Reshaping a minibinder against a hydrogenase maturation protease

The target was a hydrogenase maturation protease from Eubacteriales, possibly a single domain of the full protein. Its binding site comprised an exposed β-strand and the loops and helices around it.

Target sequence: MAVKCIGIGNRIMRDDGIGIRVIENLSPQLKHMGIEVILGETDTDYALSKIEDGDFLFIIDGTYFNVKPGTITLTPIDKSIEQHHQAYSQHQASLAYMIKTYGKTIEGFIIGIEVEEIDFSLELSNTLQRKLPHICEEVYQLIYKNIRGV

Starting 67-residue minibinder: MRISEITEAEAREIAESESEGEDVAEITVETVDDILVANYRMVDGSERWAEVYDDGGVHAFFPLPDD

Computed backbone of the complex, before any changes:
Amino acid sequence: MAVKCIGIGNRIMRDDGIGIRVIENLSPQLKHMGIEVILGETDTDYALSKIEDGDFLFIIDGTYFNVKPGTITLTPIDKSIEQHHQAYSQHQASLAYMIKTYGKTIEGFIIGIEVEEIDFSLELSNTLQRKLPHICEEVYQLIYKNIRGV
Amino acid sequence: MRISEITEAEAREIAESESEGEDVAEITVETVDDILVANYRMVDGSERWAEVYDDGGVHAFFPLPDD
Repeated sequence: MAVKCIGIGNRIMRDDGIGIRVIENLSPQLKHMGIEVILGETDTDYALSKIEDGDFLFIIDGTYFNVKPGTITLTPIDKSIEQHHQAYSQHQASLAYMIKTYGKTIEGFIIGIEVEEIDFSLELSNTLQRKLPHICEEVYQLIYKNIRGV
Repeated sequence: MRISEITEAEAREIAESESEGEDVAEITVETVDDILVANYRMVDGSERWAEVYDDGGVHAFFPLPDD
């Protein structure tokens, strides 16, 4: 079965693009580990078309838990997907719903990065831009740690 | 409505299982706004927490240090 990392978010809405920025930064390292990198962005139909039964997924997205910006979250897809959809982007919530509705059997995690500012901009907030290297390193370590038992 | 209908002891068991393989120095569990929260103090001095749910799921939170 394949390990896939899916980036979700909107590049033109400031911190809503954080998942995309992180996955682009990590893409060479992830590919070296044999992880397929999928830029789903705001196209949940495309992202779903790349998911197959038995895949192990890491979905990278911005979150709205109202915690300190840059806080990273890790949530199993298969256990809590329905309980916390409002803290995730609309695109992630739609993807999670479609996975369940189409009956795909997958395992994995949602990795969230807490946003600070959402508005029309290609630039991250100053806070997330400053933290971006550390965010990328922590996300990489979470991915590495959670695939070792596969 | 409550997010969790499990006890603090059950939440602690879930938190211990979720952190298996990590160097955890201490786990404490509390209820915050009707949500069971496990707080982790790591051996290296870092901290994190998790929201624990009755289906065995967690939302693990990893704050980054301030500048």

All structures were computer models of the two proteins together, and every binding outcome was predicted from them rather than measured.

At the start, the binder's fourth strand paired with the target strand through backbone hydrogen bonds, from binder Ala60 to target Leu74 and from binder Phe62 to target Ile72. Each variant was compared with the parent sequence, meaning the best design up to that point. All substitutions were in the binder.

The first variant, E51I, replaced a third-strand glutamate that only grazed target His84. Predicted affinity decreased, and the binder could not be placed reliably on the target. So faint an original contact did not explain the loss.

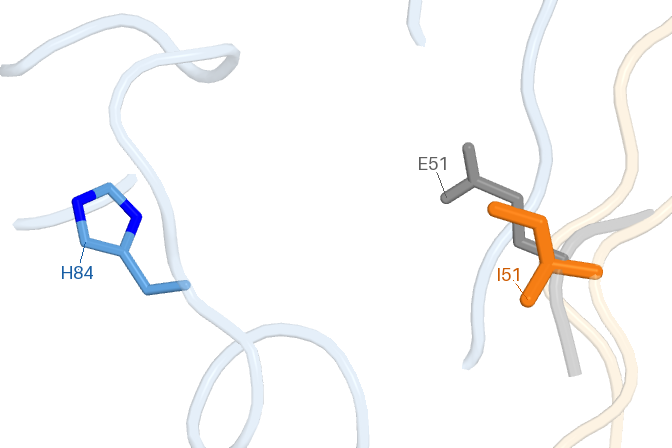
E51I beside target His84, with the old side chain gray, the new one orange and target residues blue. Dashes in these pictures mark polar contacts in a single prediction; the text goes by what most predictions agree on, which may be fewer bonds.

Next came E22T, Y53E and D55M. Binder Glu22 had formed a salt bridge with target Lys145, Tyr53 had rested against target Gln83 and hydrogen-bonded to His84, and Asp55 had brushed target Lys79 and Gln83. Computed binding went down sharply, leaving no dependable model of the complex. Losing the aromatic ring or the salt bridge could have contributed.

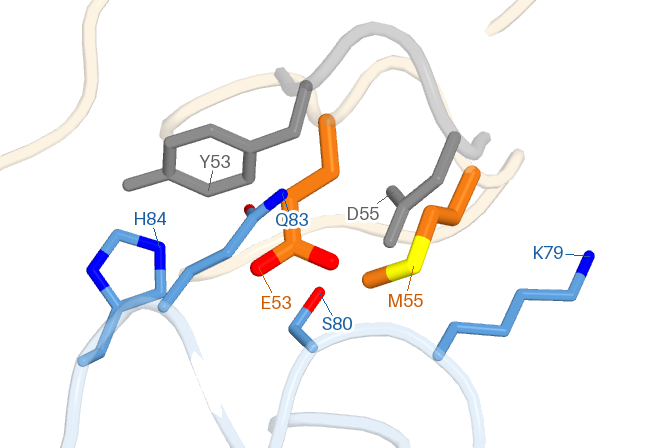
D55M and Y53E, overlaid on the parent pose near target Lys79, Gln83 and His84.

E22D shortened the partner of target Lys145, while F61M and F62L changed the pairing strand. Binder Phe61 had lain against target Phe65, Val67, Thr71 and Thr73, and Phe62 against target Ile72 and Leu142. The variant scored far below the parent sequence, with its placement uncertain. Charge and hydrophobic character were conserved, which suggested that side-chain size or shape mattered.

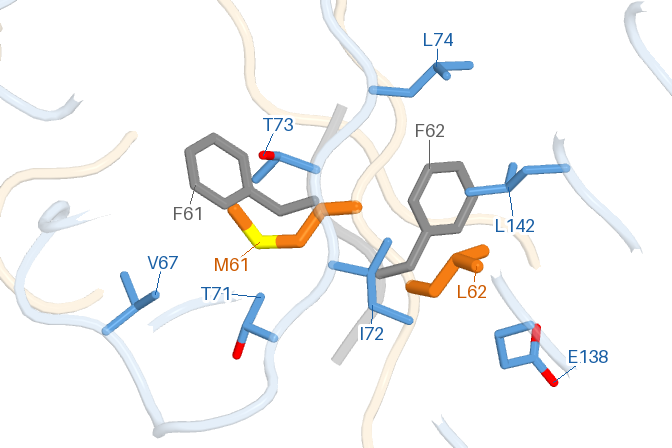
F61M and F62L among target Val67, Ile72, Thr73 and Leu142.

Another variant combined Y53D, H59F and D66Y. Binder Tyr53 had met target Gln83 and His84, His59 had touched target Phe65, Thr75 and His84, and Asp66, in the C-terminal tail, had paired with target Lys68. The set was predicted to be very damaging and gave no credible bound arrangement. With the changes so dispersed, none could be singled out.

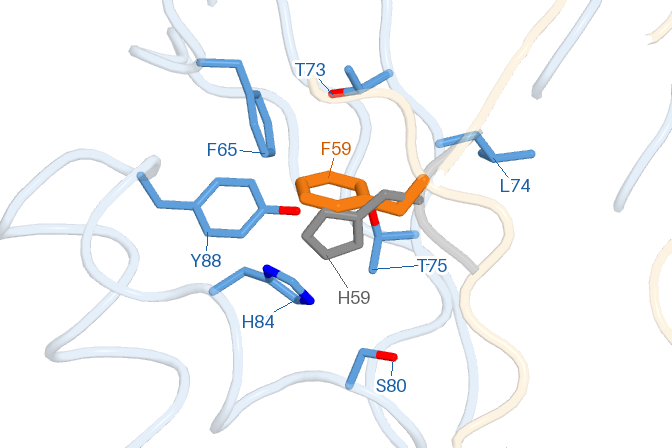
H59F, overlaid on the parent pose near target Phe65, Thr75 and His84.

E22K, W49Y and P65E altered the binder residues that contacted target Lys145, Val67 and His134, respectively. Predicted affinity fell, and the new contacts were unresolved. A lysine facing another lysine may have been repelled, although the smaller aromatic ring or a more flexible tail could also have been responsible.

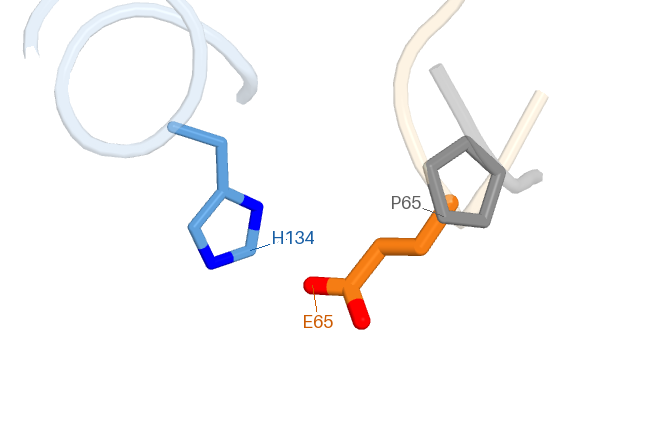
P65E next to target His134.

V58I enlarged a fourth-strand valine that lay just within reach of target Leu74 and Pro76. It was predicted to be tolerated, with essentially unchanged binding, and was not kept. The isoleucine only skimmed target Pro76, so the added carbon apparently buried little surface. Elsewhere, binder Asp67 stopped packing against target Arg130.

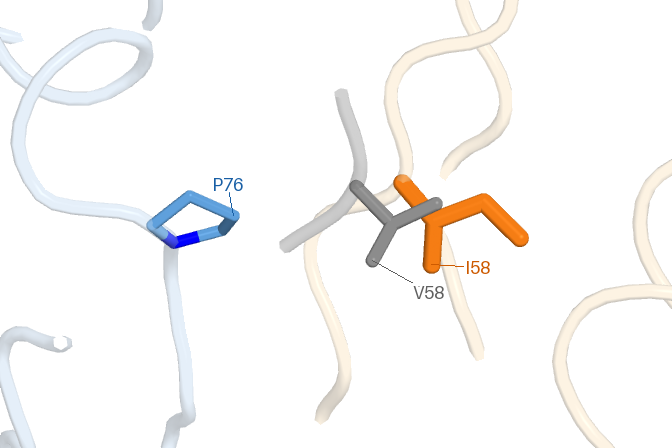
V58I next to target Pro76.

E51Q, L64M and P65Y were tested together. Binder Glu51 had lightly touched target His84, Leu64 had nestled among target Gly70, Lys131, His134 and Ile135, and Pro65 had leaned on that same His134. Computed binding dropped steeply, and no trustworthy pose emerged. The reshaped tail may have fitted poorly against the target helix.

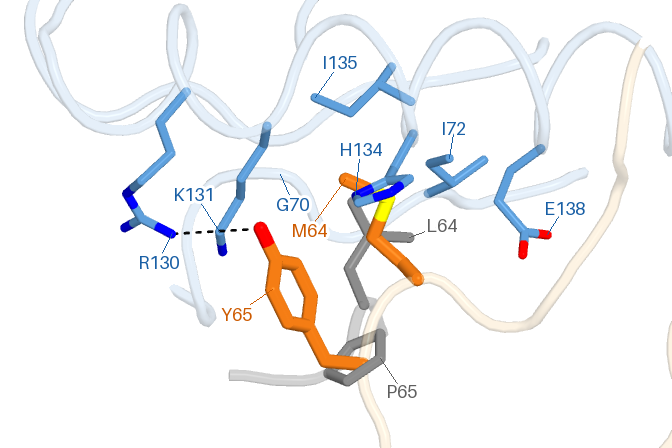
L64M and P65Y near target Gly70, Lys131, His134 and Ile135.

F62L was then tried alone, replacing the ring that sat against target Ile72 and Leu142. This variant scored far below the parent sequence and lacked a well-defined binding mode. Leucine can make the same backbone hydrogen bonds as phenylalanine, so the likely cause was the side chain: this hydrophobic patch seemed to need the larger, flatter ring.

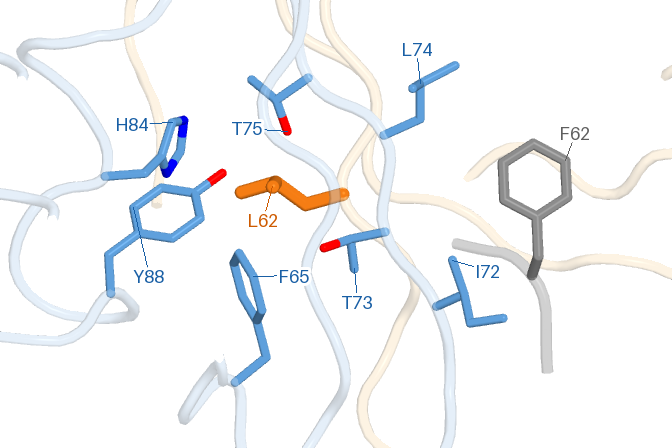
F62L, overlaid on the parent pose with target Ile72, Thr73 and Leu74.

The next variant carried E22T, E51Y and F61Y. These changed the binder's salt bridge to target Lys145, its glancing contact with target His84 and the ring beside target Phe65 and Val67. Predicted affinity decreased, without a reliable structure to inspect. A hydroxyl can be costly to bury among nonpolar groups, but F61Y was only one possible cause.

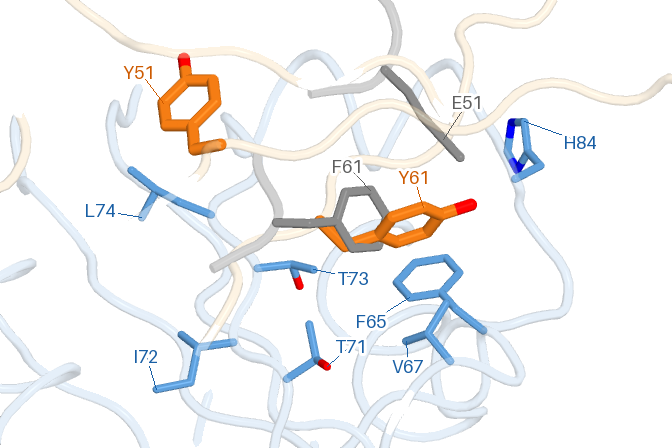
F61Y and E51Y with target Phe65, Val67, Thr73 and His84.

D66W put tryptophan in place of the tail aspartate that paired with target Lys68. The substitution was predicted to be severely damaging, and the binder's position became uncertain. Either the lost charge attraction or the bulk of an indole ring at a polar site could have accounted for this.

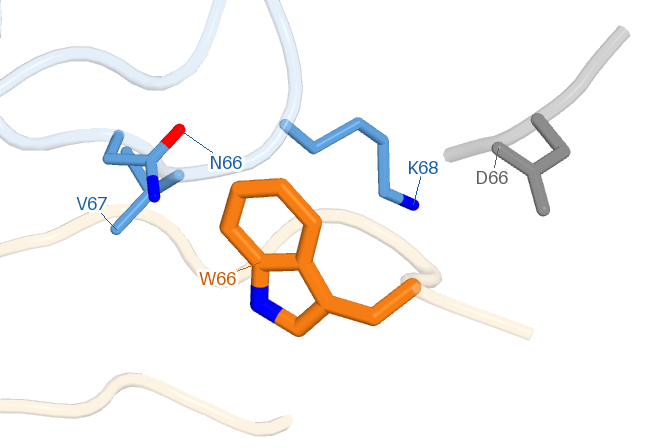
D66W, overlaid on the parent pose near target Asn66, Val67 and Lys68.

S19T, A60W and L64G followed. Binder Ser19, in the first helix, had no lasting target contact, Ala60 had bonded to the backbone of target Leu74, and Leu64 had lain against target Gly70 and the helix bearing His134. Predicted affinity increased, and this variant became the parent sequence.

Binder Trp60 kept the backbone bond and added side-chain packing against target Leu74, while Thr19 stayed out of the interface. The backbones of binder Gly64 and Pro65 now hydrogen-bonded to target Lys68. Binder Asp67 gained a salt bridge to target Lys131 but lost its packing against Arg130, and binder His59 left target Phe65. Tryptophan plausibly buried more hydrophobic surface, and glycine may have let the tail turn toward the target lysine, though neither effect was isolated.

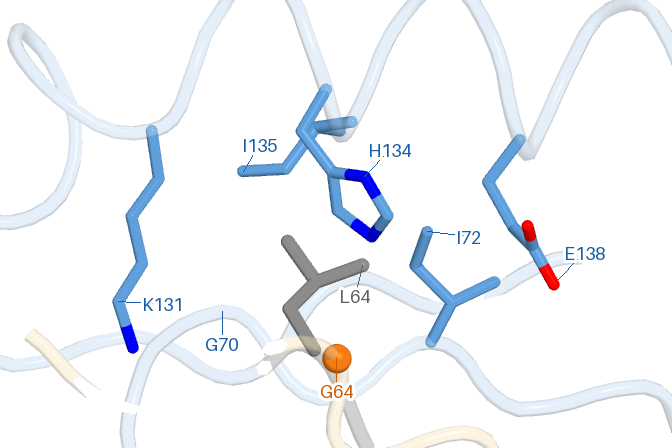
L64G near target Gly70, Lys131, His134 and Ile135.

On this background, E22L, E51G and F62L replaced the partner of target Lys145, a glutamate now hydrogen-bonded to target His84, and the ring on target Ile72 and Leu142. Computed binding went far down, with no convincing pose. The earlier result for F62L alone made it a likely contributor, and glycine may also have destabilized the third strand.

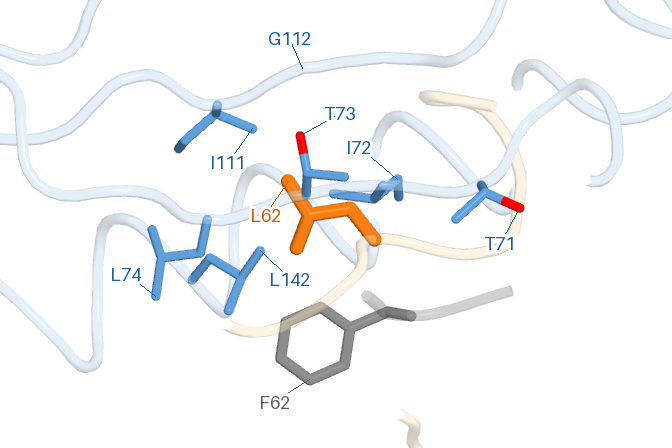
F62L, overlaid on the parent pose near target Ile72, Leu74 and Leu142.

D67L changed the binder's last residue, which had formed salt bridges with target Arg130 and Lys131. Predicted affinity decreased greatly, and the complex could not be modeled with confidence. Leucine offered no side-chain charge to this basic patch, which probably left the tail poorly anchored.

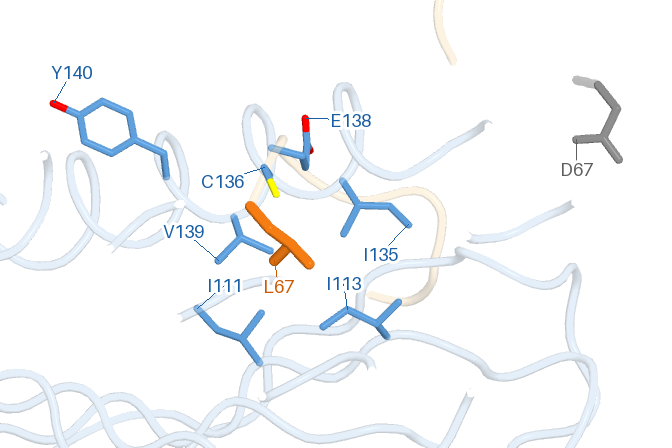
D67L, overlaid on the parent pose with target Ile135, Glu138 and Val139.

F61I, F62A and P63Q covered consecutive binder positions. Phe61 had contacted target Phe65, Thr71 and Thr73, Phe62 had covered target Ile72 and Leu142, and Pro63 had grazed target Lys68 and Thr71. The variant scored far below the parent sequence, and its contacts could not be assigned. Removing both rings presumably stripped much of the hydrophobic surface from the pairing strand.

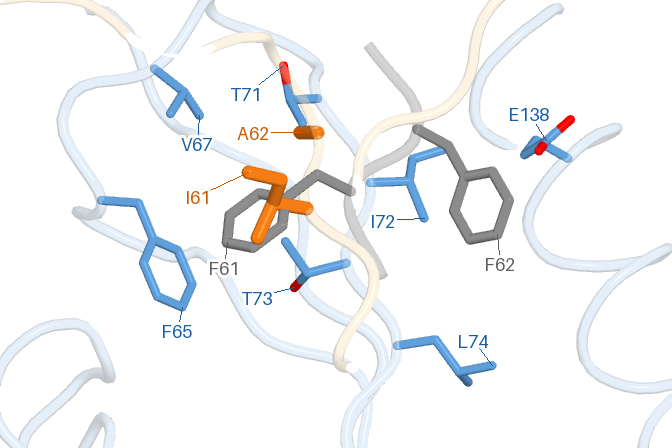
F61I and F62A, overlaid on the parent pose near target Phe65, Thr71 and Ile72.

F61K changed only the ring lying against target Phe65, Thr71 and Thr73. It was predicted to be highly damaging, and no clear docking arrangement remained. A flexible, charged lysine was probably a poor match for an uncharged surface that had accommodated a flat ring.

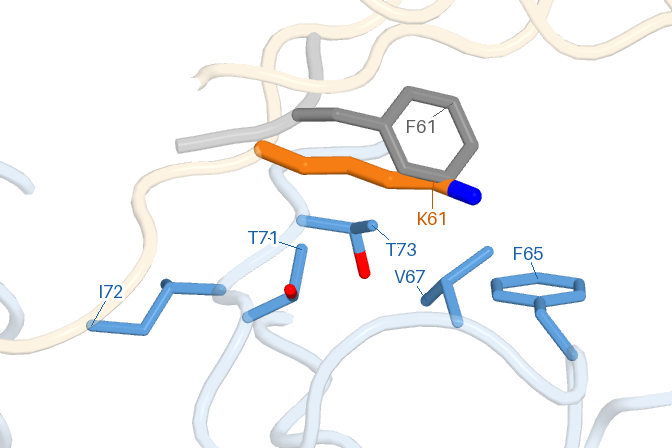
F61K among target Phe65, Val67, Thr71 and Thr73.

H59T replaced a fourth-strand histidine that, in this parent sequence, touched target Thr75 and Gln83 and hydrogen-bonded to the latter. Computed binding went up, and the substitution was carried forward. Binder Thr59 hydrogen-bonded to target Thr75, although the salt bridge from binder Asp66 to target Lys68 disappeared. Threonine favors β-strands, and its short side chain seemed well suited to reaching the adjacent target strand.

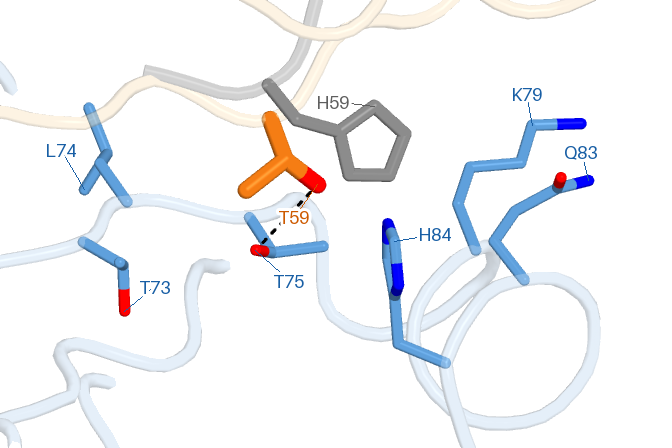
H59T near target Thr73, Thr75 and Gln83.

A50L, D55E and V58I were then introduced together. Binder Ala50, in the third strand, had no persistent target contact, Asp55 now formed a salt bridge with target Lys79, and Val58 brushed target Leu74 and Pro76. Predicted affinity increased greatly, and all three substitutions entered the parent sequence.

Binder Ile58 settled against target Pro76, and binder Thr59 gained packing against target Thr73. Neither Leu50 nor Glu55 of the binder held a steady target contact, and binder Glu51 lost its hydrogen bond to target His84. These contacts did not readily explain so large a gain. Because V58I alone had been neutral earlier, any benefit from it probably depended on other substitutions. Leu50 may have acted by firming up the binder's own fold.

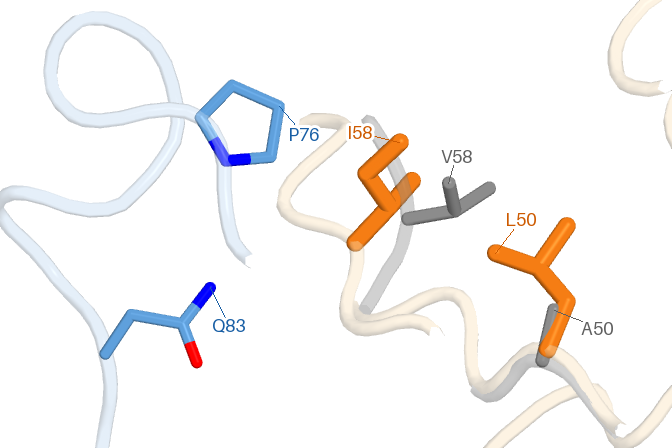
V58I and A50L with target Pro76 and Gln83.

F61I, F62E and P63S replaced the rings facing target Phe65 and Leu142, along with a proline whose backbone now bonded to target Lys68. Computed binding fell sharply, and the binder adopted a different pose. Its Ile61 took over the backbone bond to target Ile72 and the packing against Ile72 and Leu142, while its Glu62 scarcely reached target Thr71. Binder Ser63 hydrogen-bonded to target Lys68 and His134. The strand had apparently slipped, perhaps to keep glutamate out of the hydrophobic patch.

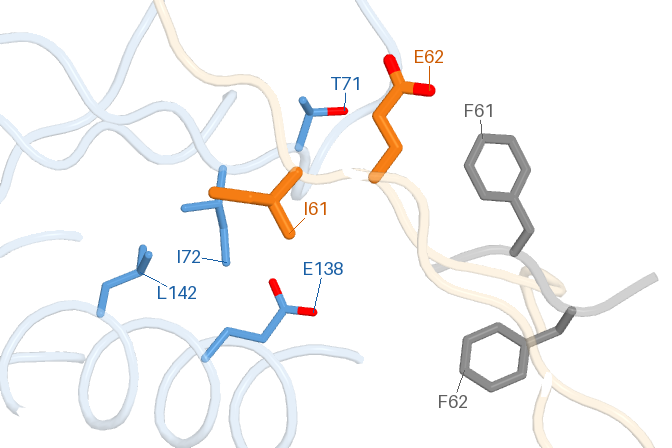
F61I and F62E near target Thr71, Ile72 and Leu142, with the parent binder overlaid on the variant's pose.

Y53T, I58V and F61I each introduced a smaller side chain. Binder Tyr53 had lain against target Gln83 and His85, hydrogen-bonding to the histidine, Ile58 had met target Pro76, and Phe61 had spanned target Phe65, Thr71 and Thr73. The variant scored far below the parent sequence. Binder Thr53 made no stable contact, Val58 shifted to target Lys79 and Gln83, and Ile61 retained only target Thr73. Binder Trp49 and Pro63 also lost their contacts with target Val67 and Lys68, respectively. A new salt bridge from binder Glu55 to target Lys79 apparently could not offset the lost aromatic packing.

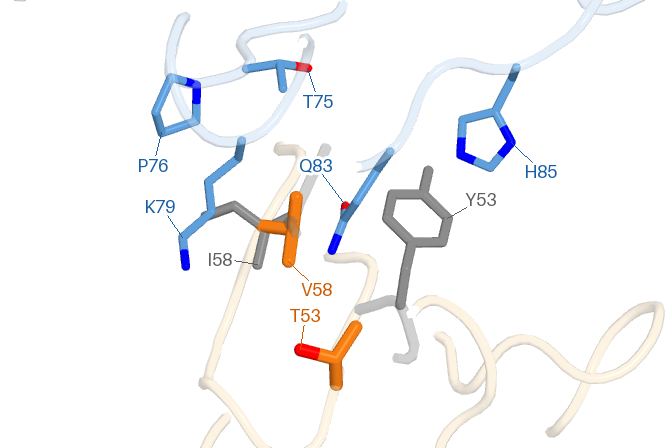
I58V and Y53T near target Pro76, Lys79, Gln83 and His85.

The best design overall carried S19T, A50L, D55E, V58I, H59T, A60W and L64G. Its predicted binding was far above that of the starting design, and its interface was modeled with confidence.

Final sequence: MRISEITEAEAREIAESETEGEDVAEITVETVDDILVANYRMVDGSERWLEVYDEGGITWFFPGPDD

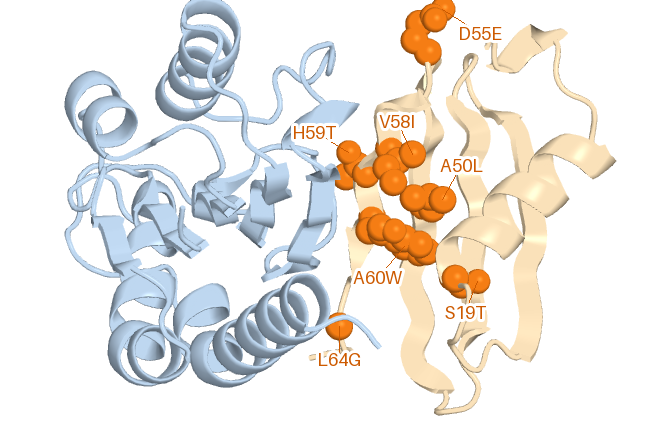
The final complex, with the target pale blue, the binder pale orange and side chains that differ from the start as orange spheres.

The predictions favored a binder strand paired, through positions 60 and 62, with the backbone of target Leu74 and Ile72. Phenylalanine was preferred at binder position 61, against target Phe65, Thr71 and Thr73, and at 62, against target Ile72 and Leu142. A small hydrogen-bonding threonine suited position 59, beside target Thr75. Binder Ile58 and Trp60 belonged to favorable combinations, while the binder's aromatic Trp49 and Tyr53 covered target Val67 and the Gln83–His85 loop.

In the tail, the models favored Pro63, Gly64 and Pro65 presenting their backbone to target Lys68, followed by acidic residues: Asp66, once again paired with target Lys68, and Asp67, paired with target Lys131. The clearest changes to avoid were smaller or charged side chains at binder positions 61 and 62, and hydrophobic replacements for the terminal aspartates.